# Swapping residues in a minibinder for a Cytophagales STAS/SEC14 domain-containing protein

Target, a STAS/SEC14 domain-containing protein from Cytophagales: MSKESLYKQSNVEVSYDTDNSAIYIYWKGFVMLDDFKDAMLKALDFYTEKKALHWIIDQTERQAVHPKVNEWVLEEFYPKLLDATQKDAKMAVIVPKDVFGRFSMKNQTEGLTKKFEEMIPYQYFQSFSEVVRWLS

Starting minibinder: MSEKEEKRRELEKKVEELKKEYHRVQREIIEYLLNNGGKSPPPESTIQEFRRVTEELFDVLEELKALN

Predicted structure:
């Protein structure tokens, strides 16, 4: 995996995946509201700066995100993402492997999935290898 | 010594208590899911408890961050 680290905090890392032309966002642990907002807005700036095509959201080590993230994503982030997203872009989400992680992700993202599916090919995967095949 | 430092210690203690509650509810959900083979969601009361503890934990974490 060839990634250039662009932004790193204790619970998030944003990278540019040169091989897949993707912004790669890795979440870890408990993600606070402002930390989530800052990371996502920076990721959007990097997407434009790097002329990235795809998005990869790695949630394999995520435990929880602030409950108000969904409202912010739908109201503030989604319009910006729609404006910046390249033609032919795809968004991949790598899910947690354990039963709790999958429950937690499903519980938090229920409304978001439908909105993203309306603007961009959006799919859940269990591994990075599956993502690479889908992006190719 | 300062009121701000005393408030910070109070919030840090509360974070540790809420993390323990979070993990207790997490274990309860895991046990339910494993025992039921994933056929149905956990009881609504358990889901609501998980949401409450999660929100309280994040509220305290945000308050702690704001003290800086």
């Amino acid at each position: 995996m060839s990634k250039e680290s662009l932004y790193k905090q204790s619970n998030v890392e944003v990278s540019y995946d040169t091989d897949n032309s993707a912004i790669y966002i890795y979440w870890k642990g408990f993600v606070m509201l402002d930390d989530f907002k800052d990371a996502m807005l920076k990721a959007l700036d990097f997407y434009t700066e790097k002329k990235a095509l795809h998005w990869i959201i790695d949630q394999t080590e995520r435990q929880a995100v602030h409950p108000k993230v969904n409202e912010w994503v739908l109201e503030e982030f989604y319009p910006k993402l729609l404006d910046a997203t390249q033609k032919d872009a795809k968004m991949a989400v790598i899910v947690p492997k354990d039963v709790f992680g999958r429950f937690s992700m499903k519980n938090q993202t229920e409304g978001l999935t439908k909105k993203f599916e309306e603007m961009i090919p959006y799919q859940y995967f269990q591994s990075f290898s599956e993502v690479v095949r889908w992006l190719s | 010594m300062s009121e701000k430092e005393e408030k910070r210690r109070e919030l840090e203690k509360k974070v540790e208590e809420l993390k323990k509650e979070y993990h207790r509810v997490q274990r309860e959900i895991i046990e339910y899911l494993l025992n039921n083979g994933g056929k149905s969601p956990p009881p609504e009361s358990t889901i609501q408890e998980f949401r409450r503890v999660t929100e309280e934990l994040f509220d305290v974490l945000e308050e702690l961050k704001a003290l800086n």

Every structure and outcome here comes from computation, not measurement.

## Pro42→Arg, Leu61→Glu and Glu62→Lys

The first candidate combines Pro42→Arg, Leu61→Glu and Glu62→Lys, and is predicted to bind more loosely than the starting design, our reference. In the reference, loop residue Pro42 touches target Phe103, while Leu61 and Glu62 on helix 2 meet target Met32. Placing charges at two nonpolar contacts may be costly, but the candidate cannot be positioned reliably.

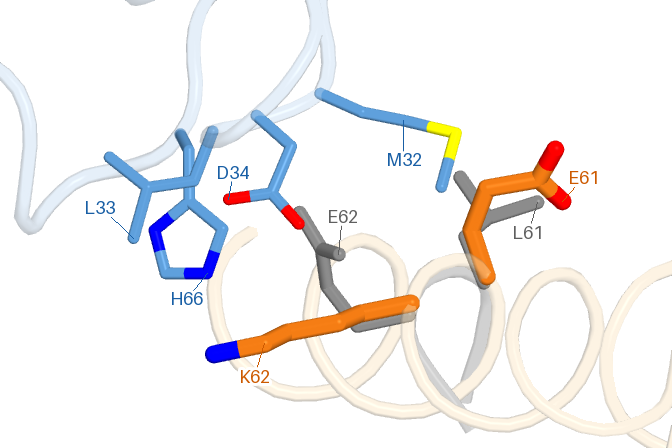
Glu62→Lys and Leu61→Glu overlaid on the earlier pose, with old side chains gray, new ones orange, and target Met32, Leu33, Asp34 and His66 blue. The close-ups each come from a single predicted structure, whose polar contacts are dashed; the text counts only contacts that most of the models share.

## Phe58→Ser and Glu62→Asp

With Phe58→Ser and Glu62→Asp, the binder should hold the target less avidly than the reference. Phe58, on helix 2, nestles between target stretches Phe30–Met32 and Ala64–Pro67. The new binding mode is uncertain, but serine probably leaves much of that space empty.

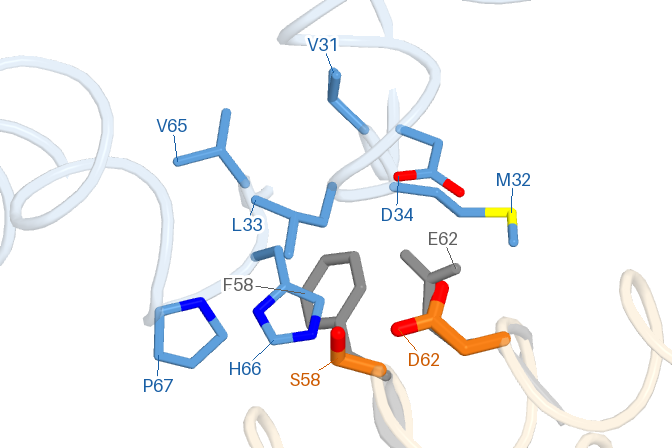
Phe58→Ser and Glu62→Asp on the earlier pose, near target Val31, Met32, His66 and Pro67.

## Gln26→His, Leu57→His and Phe58→Met

Together, Gln26→His, Leu57→His and Phe58→Met weaken predicted affinity. Gln26 on helix 1 originally touches target Phe100, and Leu57 on helix 2 touches target Phe30. Methionine is nonpolar but lacks Phe58's flat ring. Without a dependable model of the complex, the swaps cannot be told apart.

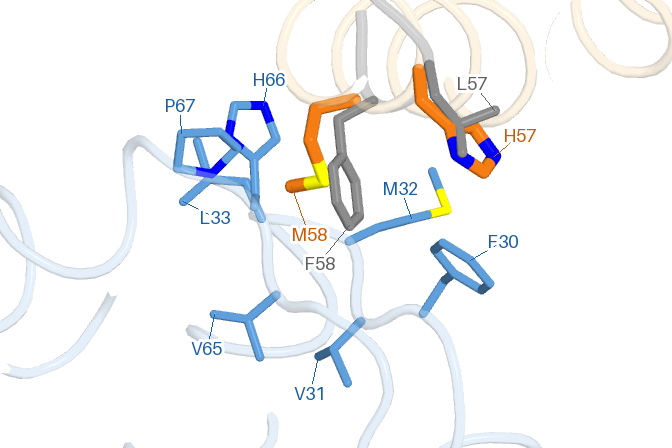
Phe58→Met and Leu57→His on the earlier pose, near target Phe30, Met32 and His66.

## Phe58→Lys and Lys65→Arg

Next come Phe58→Lys and Lys65→Arg, giving a looser predicted binder with no settled placement. Arginine could preserve the salt bridge from Lys65, on helix 2, to target Asp35. A charge in Phe58's largely nonpolar niche is the likelier problem.

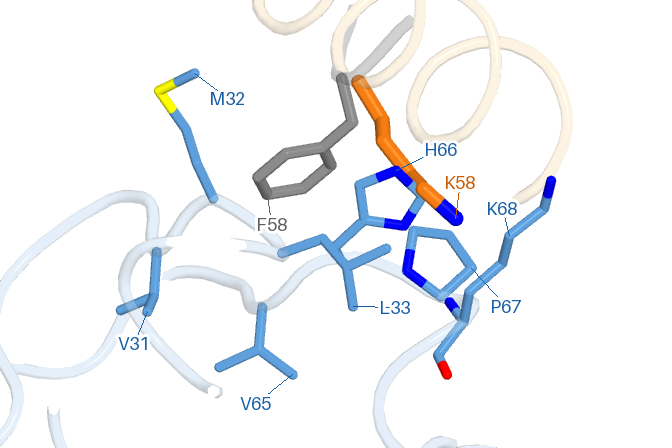
Phe58→Lys on the earlier pose, near target Val31, Met32, Val65 and Pro67.

## Glu62→Met

The binder with Glu62→Met alone should bind less avidly. Glu62 contacts target Met32 and His66 and hydrogen-bonds to the backbone of target Leu33. Methionine removes a possible repulsion from target Asp34, but also the carboxylate, which may matter more. Its own contacts remain unresolved.

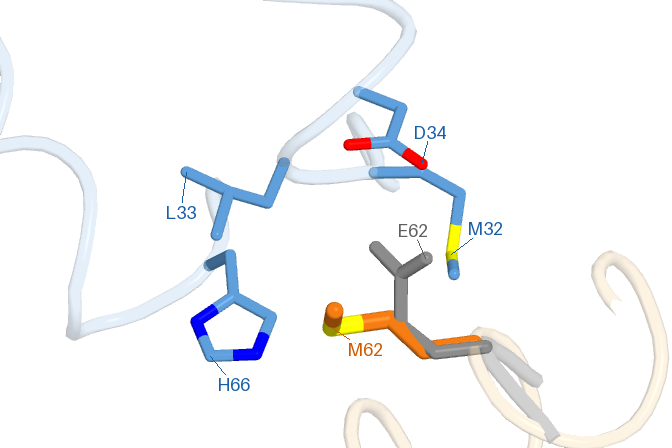
Glu62→Met beside target Met32, Leu33, Asp34 and His66.

## His23→Thr and Glu62→Tyr

Pairing His23→Thr with Glu62→Tyr lowers predicted affinity and leaves the binding mode in doubt. His23, on helix 1, only grazes target Gln63, so losing the binder's acid at 62 is again a plausible cause.

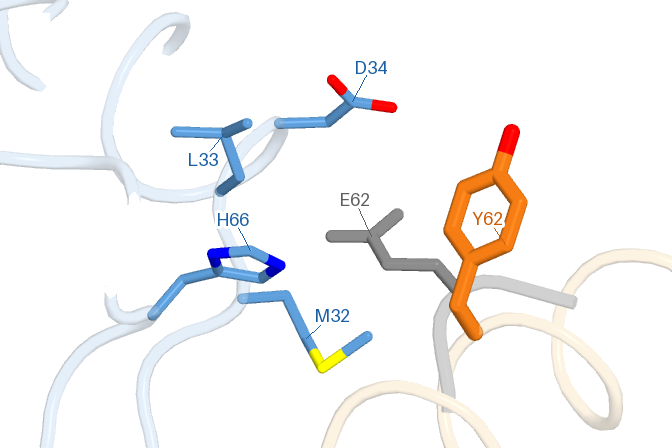
Glu62→Tyr beside target Met32, Leu33, Asp34 and His66.

## Arg51→Lys and Leu57→Tyr

The candidate carrying Arg51→Lys and Leu57→Tyr is modelled as a looser binder. On helix 2, the swaps replace a hydrogen-bond partner of target Asn107 and enlarge the side chain against target Phe30. No trustworthy placement emerges to show which matters.

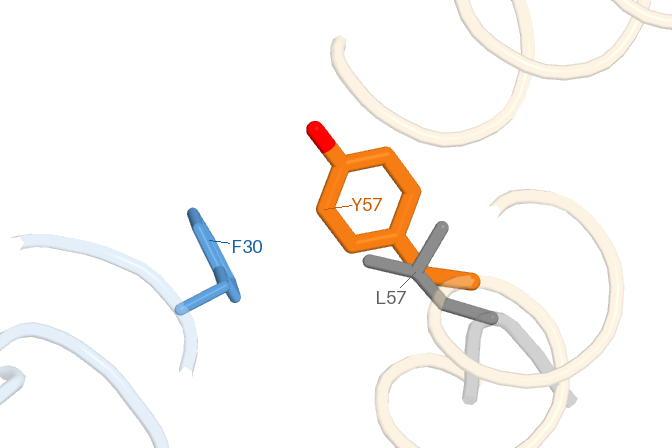
Leu57→Tyr beside target Phe30.

## His23→Phe and Lys65→Arg

With His23→Phe and Lys65→Arg, the binder should bind far more avidly. Where histidine only brushed target Gln63, Phe23 rests against both Gln63 and Phe30. Arg65 keeps the salt bridge to target Asp35 and adds contact with Met32. Binder Lys19 also reaches target Phe30, although binder Arg51 loses its hydrogen bond.

Fuller coverage of nonpolar surface may explain the gain, but neither swap can claim it alone. This candidate becomes the reference.

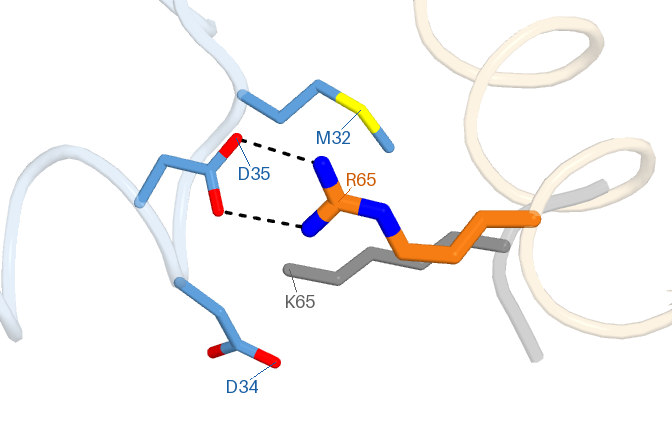
Lys65→Arg beside target Met32, Asp34 and Asp35.

## Val15→Ala

Val15→Ala weakens predicted affinity. Neither residue at this helix 1 position steadily touches the target, yet binder Lys19, one turn away, loses target Phe30. Valine may help hold that part of the helix in place.

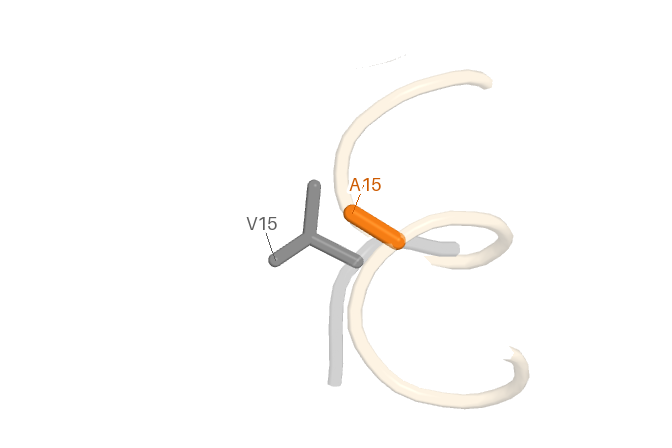
Val15→Ala, with no target residue close enough to draw.

## Leu33→Phe and Leu34→Ile

Combining Leu33→Phe and Leu34→Ile on helix 1 gives a looser predicted binder. The larger Phe33 meets the same target residues as leucine, Val99 and Phe103, while Ile34 loses Leu34's contact with Val99. Shape seems to count here as well as hydrophobicity.

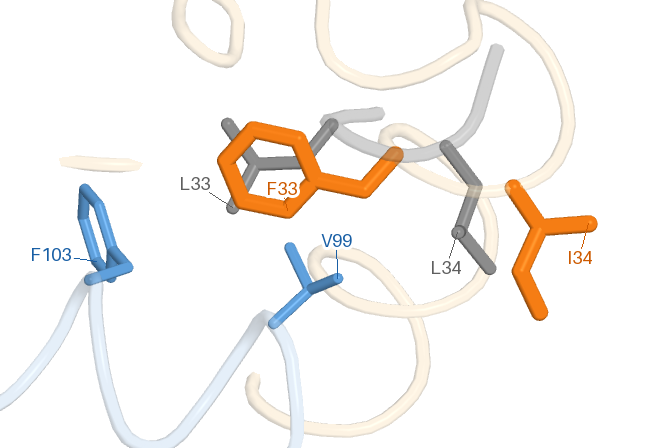
Leu33→Phe and Leu34→Ile beside target Val99 and Phe103.

## Arg9→Ala, Gly38→Val and Thr54→Ile

The binder with Arg9→Ala, Gly38→Val and Thr54→Ile should bind more avidly. Position 9, on helix 1, makes no steady target contact either way. In the loop, Val38 reaches target Val99, which glycine did not. On helix 2, Ile54 skims target Val65 and Pro67, where threonine skimmed only Pro67. Binder Tyr22 also gains a hydrogen bond to target Gln63.

The added nonpolar contact plausibly helps, though no swap is isolated. All three enter the reference.

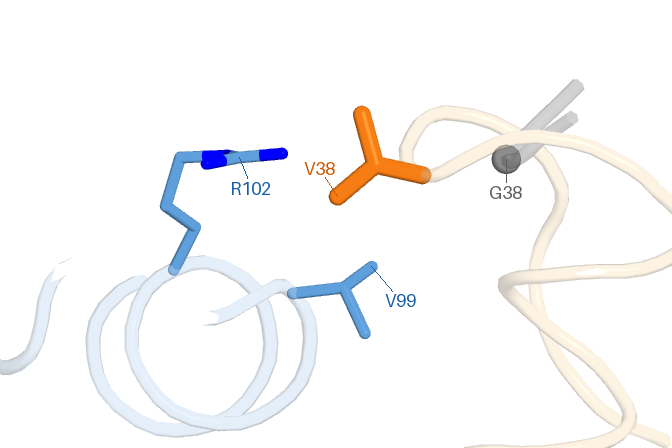
Gly38→Val beside target Val99 and Arg102.

## Lys7→Arg, Glu62→Asp and Leu64→Ile

Lys7→Arg, Glu62→Asp and Leu64→Ile leave predicted affinity about unchanged. Positions 7 (helix 1) and 64 (helix 2) have no lasting target contacts. Asp62 trades contact with target Met32 for a hydrogen bond to His66, and binder Phe58 also loses Met32. A shorter acid appears tolerable in this setting, but the reference stays.

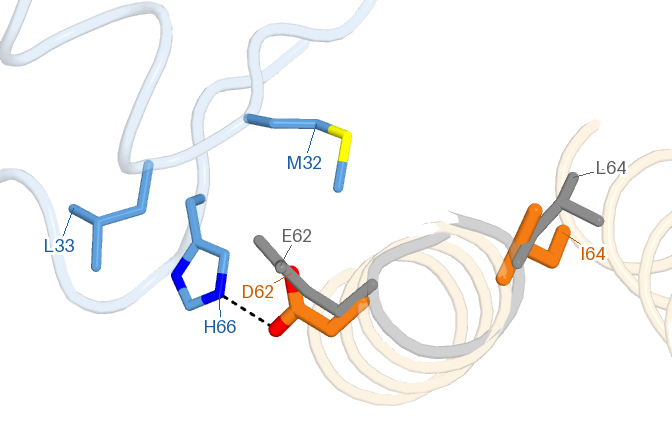
Glu62→Asp and Leu64→Ile, with target Met32, Leu33 and His66.

## Pro42→Met and Arg65→Phe

This candidate carries Pro42→Met and Arg65→Phe, and is predicted to bind far more loosely. Met42 still touches target Phe103, and Phe65 still touches target Met32, but the salt bridge to Asp35 disappears. That loss is a likely cause, and removing proline may also loosen the binder's loop.

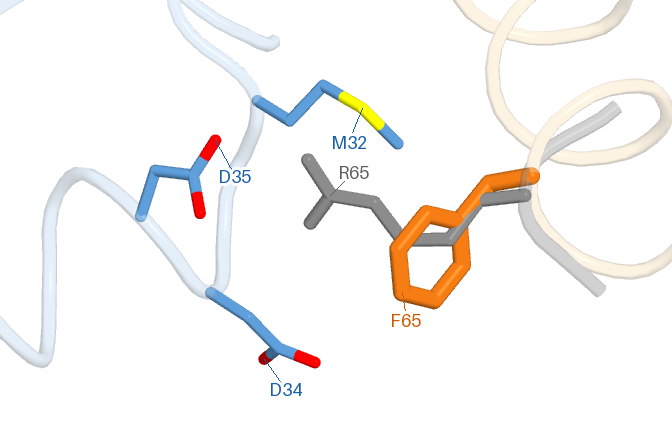
Arg65→Phe beside target Met32, Asp34 and Asp35.

## Gln26→Lys

With Gln26→Lys, the binder should bind more avidly. Lysine keeps the contact with target Phe100 and adds a hydrogen bond to target Gln63. Its long, flexible chain seems suited to lying against a ring while reaching a polar partner. Lys26 joins the reference.

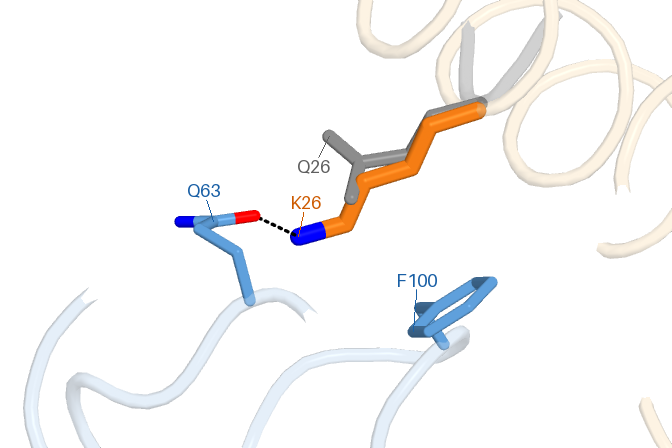
Gln26→Lys beside target Gln63 and Phe100.

## Val38→Gly and Phe58→His

Val38→Gly with Phe58→His sharply weakens predicted affinity. Glycine gives up valine's contacts with target Val99 and Arg102. His58 still meets target Ala64–Pro67 and hydrogen-bonds to the backbone of Val31 and His66, but no longer lies against Phe30–Met32. Binder Tyr22 also loses its bond to the backbone of target Gln63. The new polar bonds apparently cannot offset these losses.

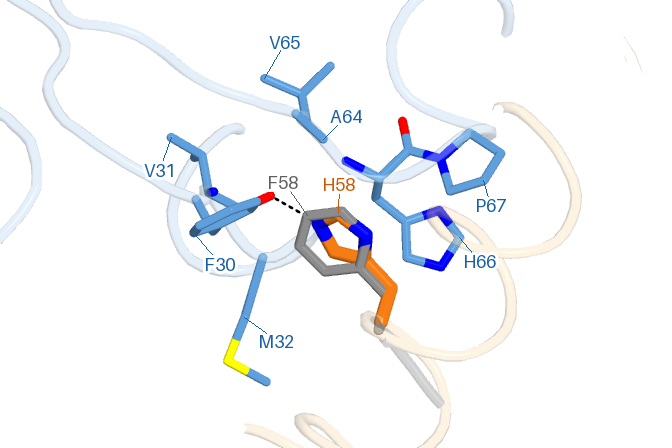
Phe58→His among target Phe30–Met32 and Ala64–Pro67.

## Tyr22→Phe and Lys26→Phe

Making Tyr22→Phe and Lys26→Phe on helix 1 yields a far looser predicted binder, with no reliable placement. Both original residues hydrogen-bond to target Gln63, Tyr22 to its backbone as well. Phenylalanine side chains cannot supply those bonds, which probably explains the drop.

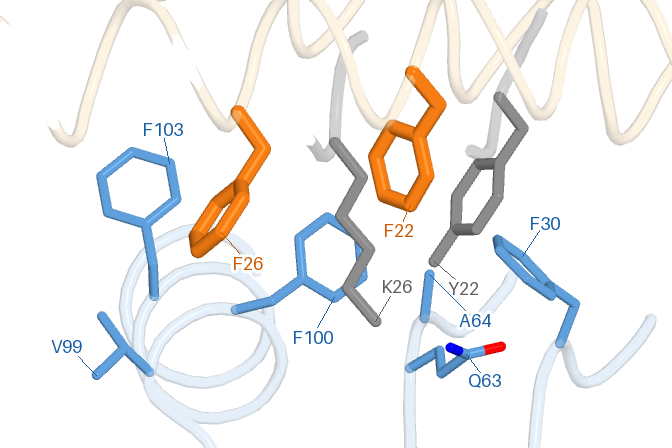
Tyr22→Phe and Lys26→Phe near target Phe30, Gln63 and Phe100.

## Leu57→Lys

The binder with Leu57→Lys should bind less avidly. Lys57 still touches target Phe30, but binder Lys19 and Phe23 both lose it. Leucine may help organize the side chains around that ring, so the reference keeps it.

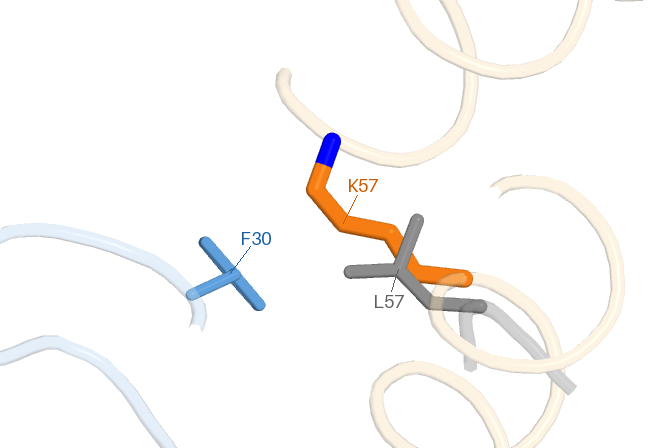
Leu57→Lys beside target Phe30.

## The resulting design

The best design carries Arg9→Ala, His23→Phe, Gln26→Lys, Gly38→Val, Thr54→Ile and Lys65→Arg. Its interface is confidently modelled, and it is predicted to bind far better than the start.

Final sequence: MSEKEEKRAELEKKVEELKKEYFRVKREIIEYLLNNGVKSPPPESTIQEFRRVIEELFDVLEELRALN

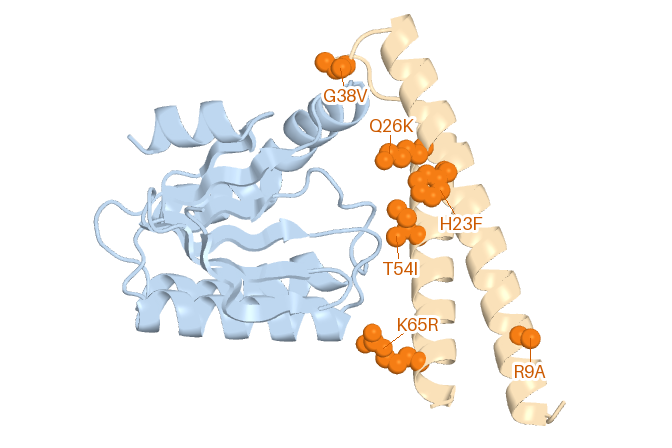
The final complex, with the target pale blue, the binder pale orange and the changed side chains as orange spheres.

## What this target wants

The predictions favor phenylalanine at binder position 58, between the target's Phe30–Met32 and Ala64–Pro67 loops, with Phe23 and Leu57 covering target Phe30. On the target's Val99–Phe103 surface, they favor nonpolar contacts from binder Ile29, Ile30, Leu33, Leu34, Val38 and Pro42.

Polar groups are favored where they have partners: binder Tyr22 and Lys26 for target Gln63, an acid at 62 near target His66, and arginine at 65 for target Asp35.

The predictions argue against replacing those polar groups with nonpolar ones, putting small or polar residues at 58, placing lysine at 57, or trimming Val15. Many of these preferences rest on combined swaps, and the clearest evidence comes from the single swaps at binder positions 15, 26, 57 and 62.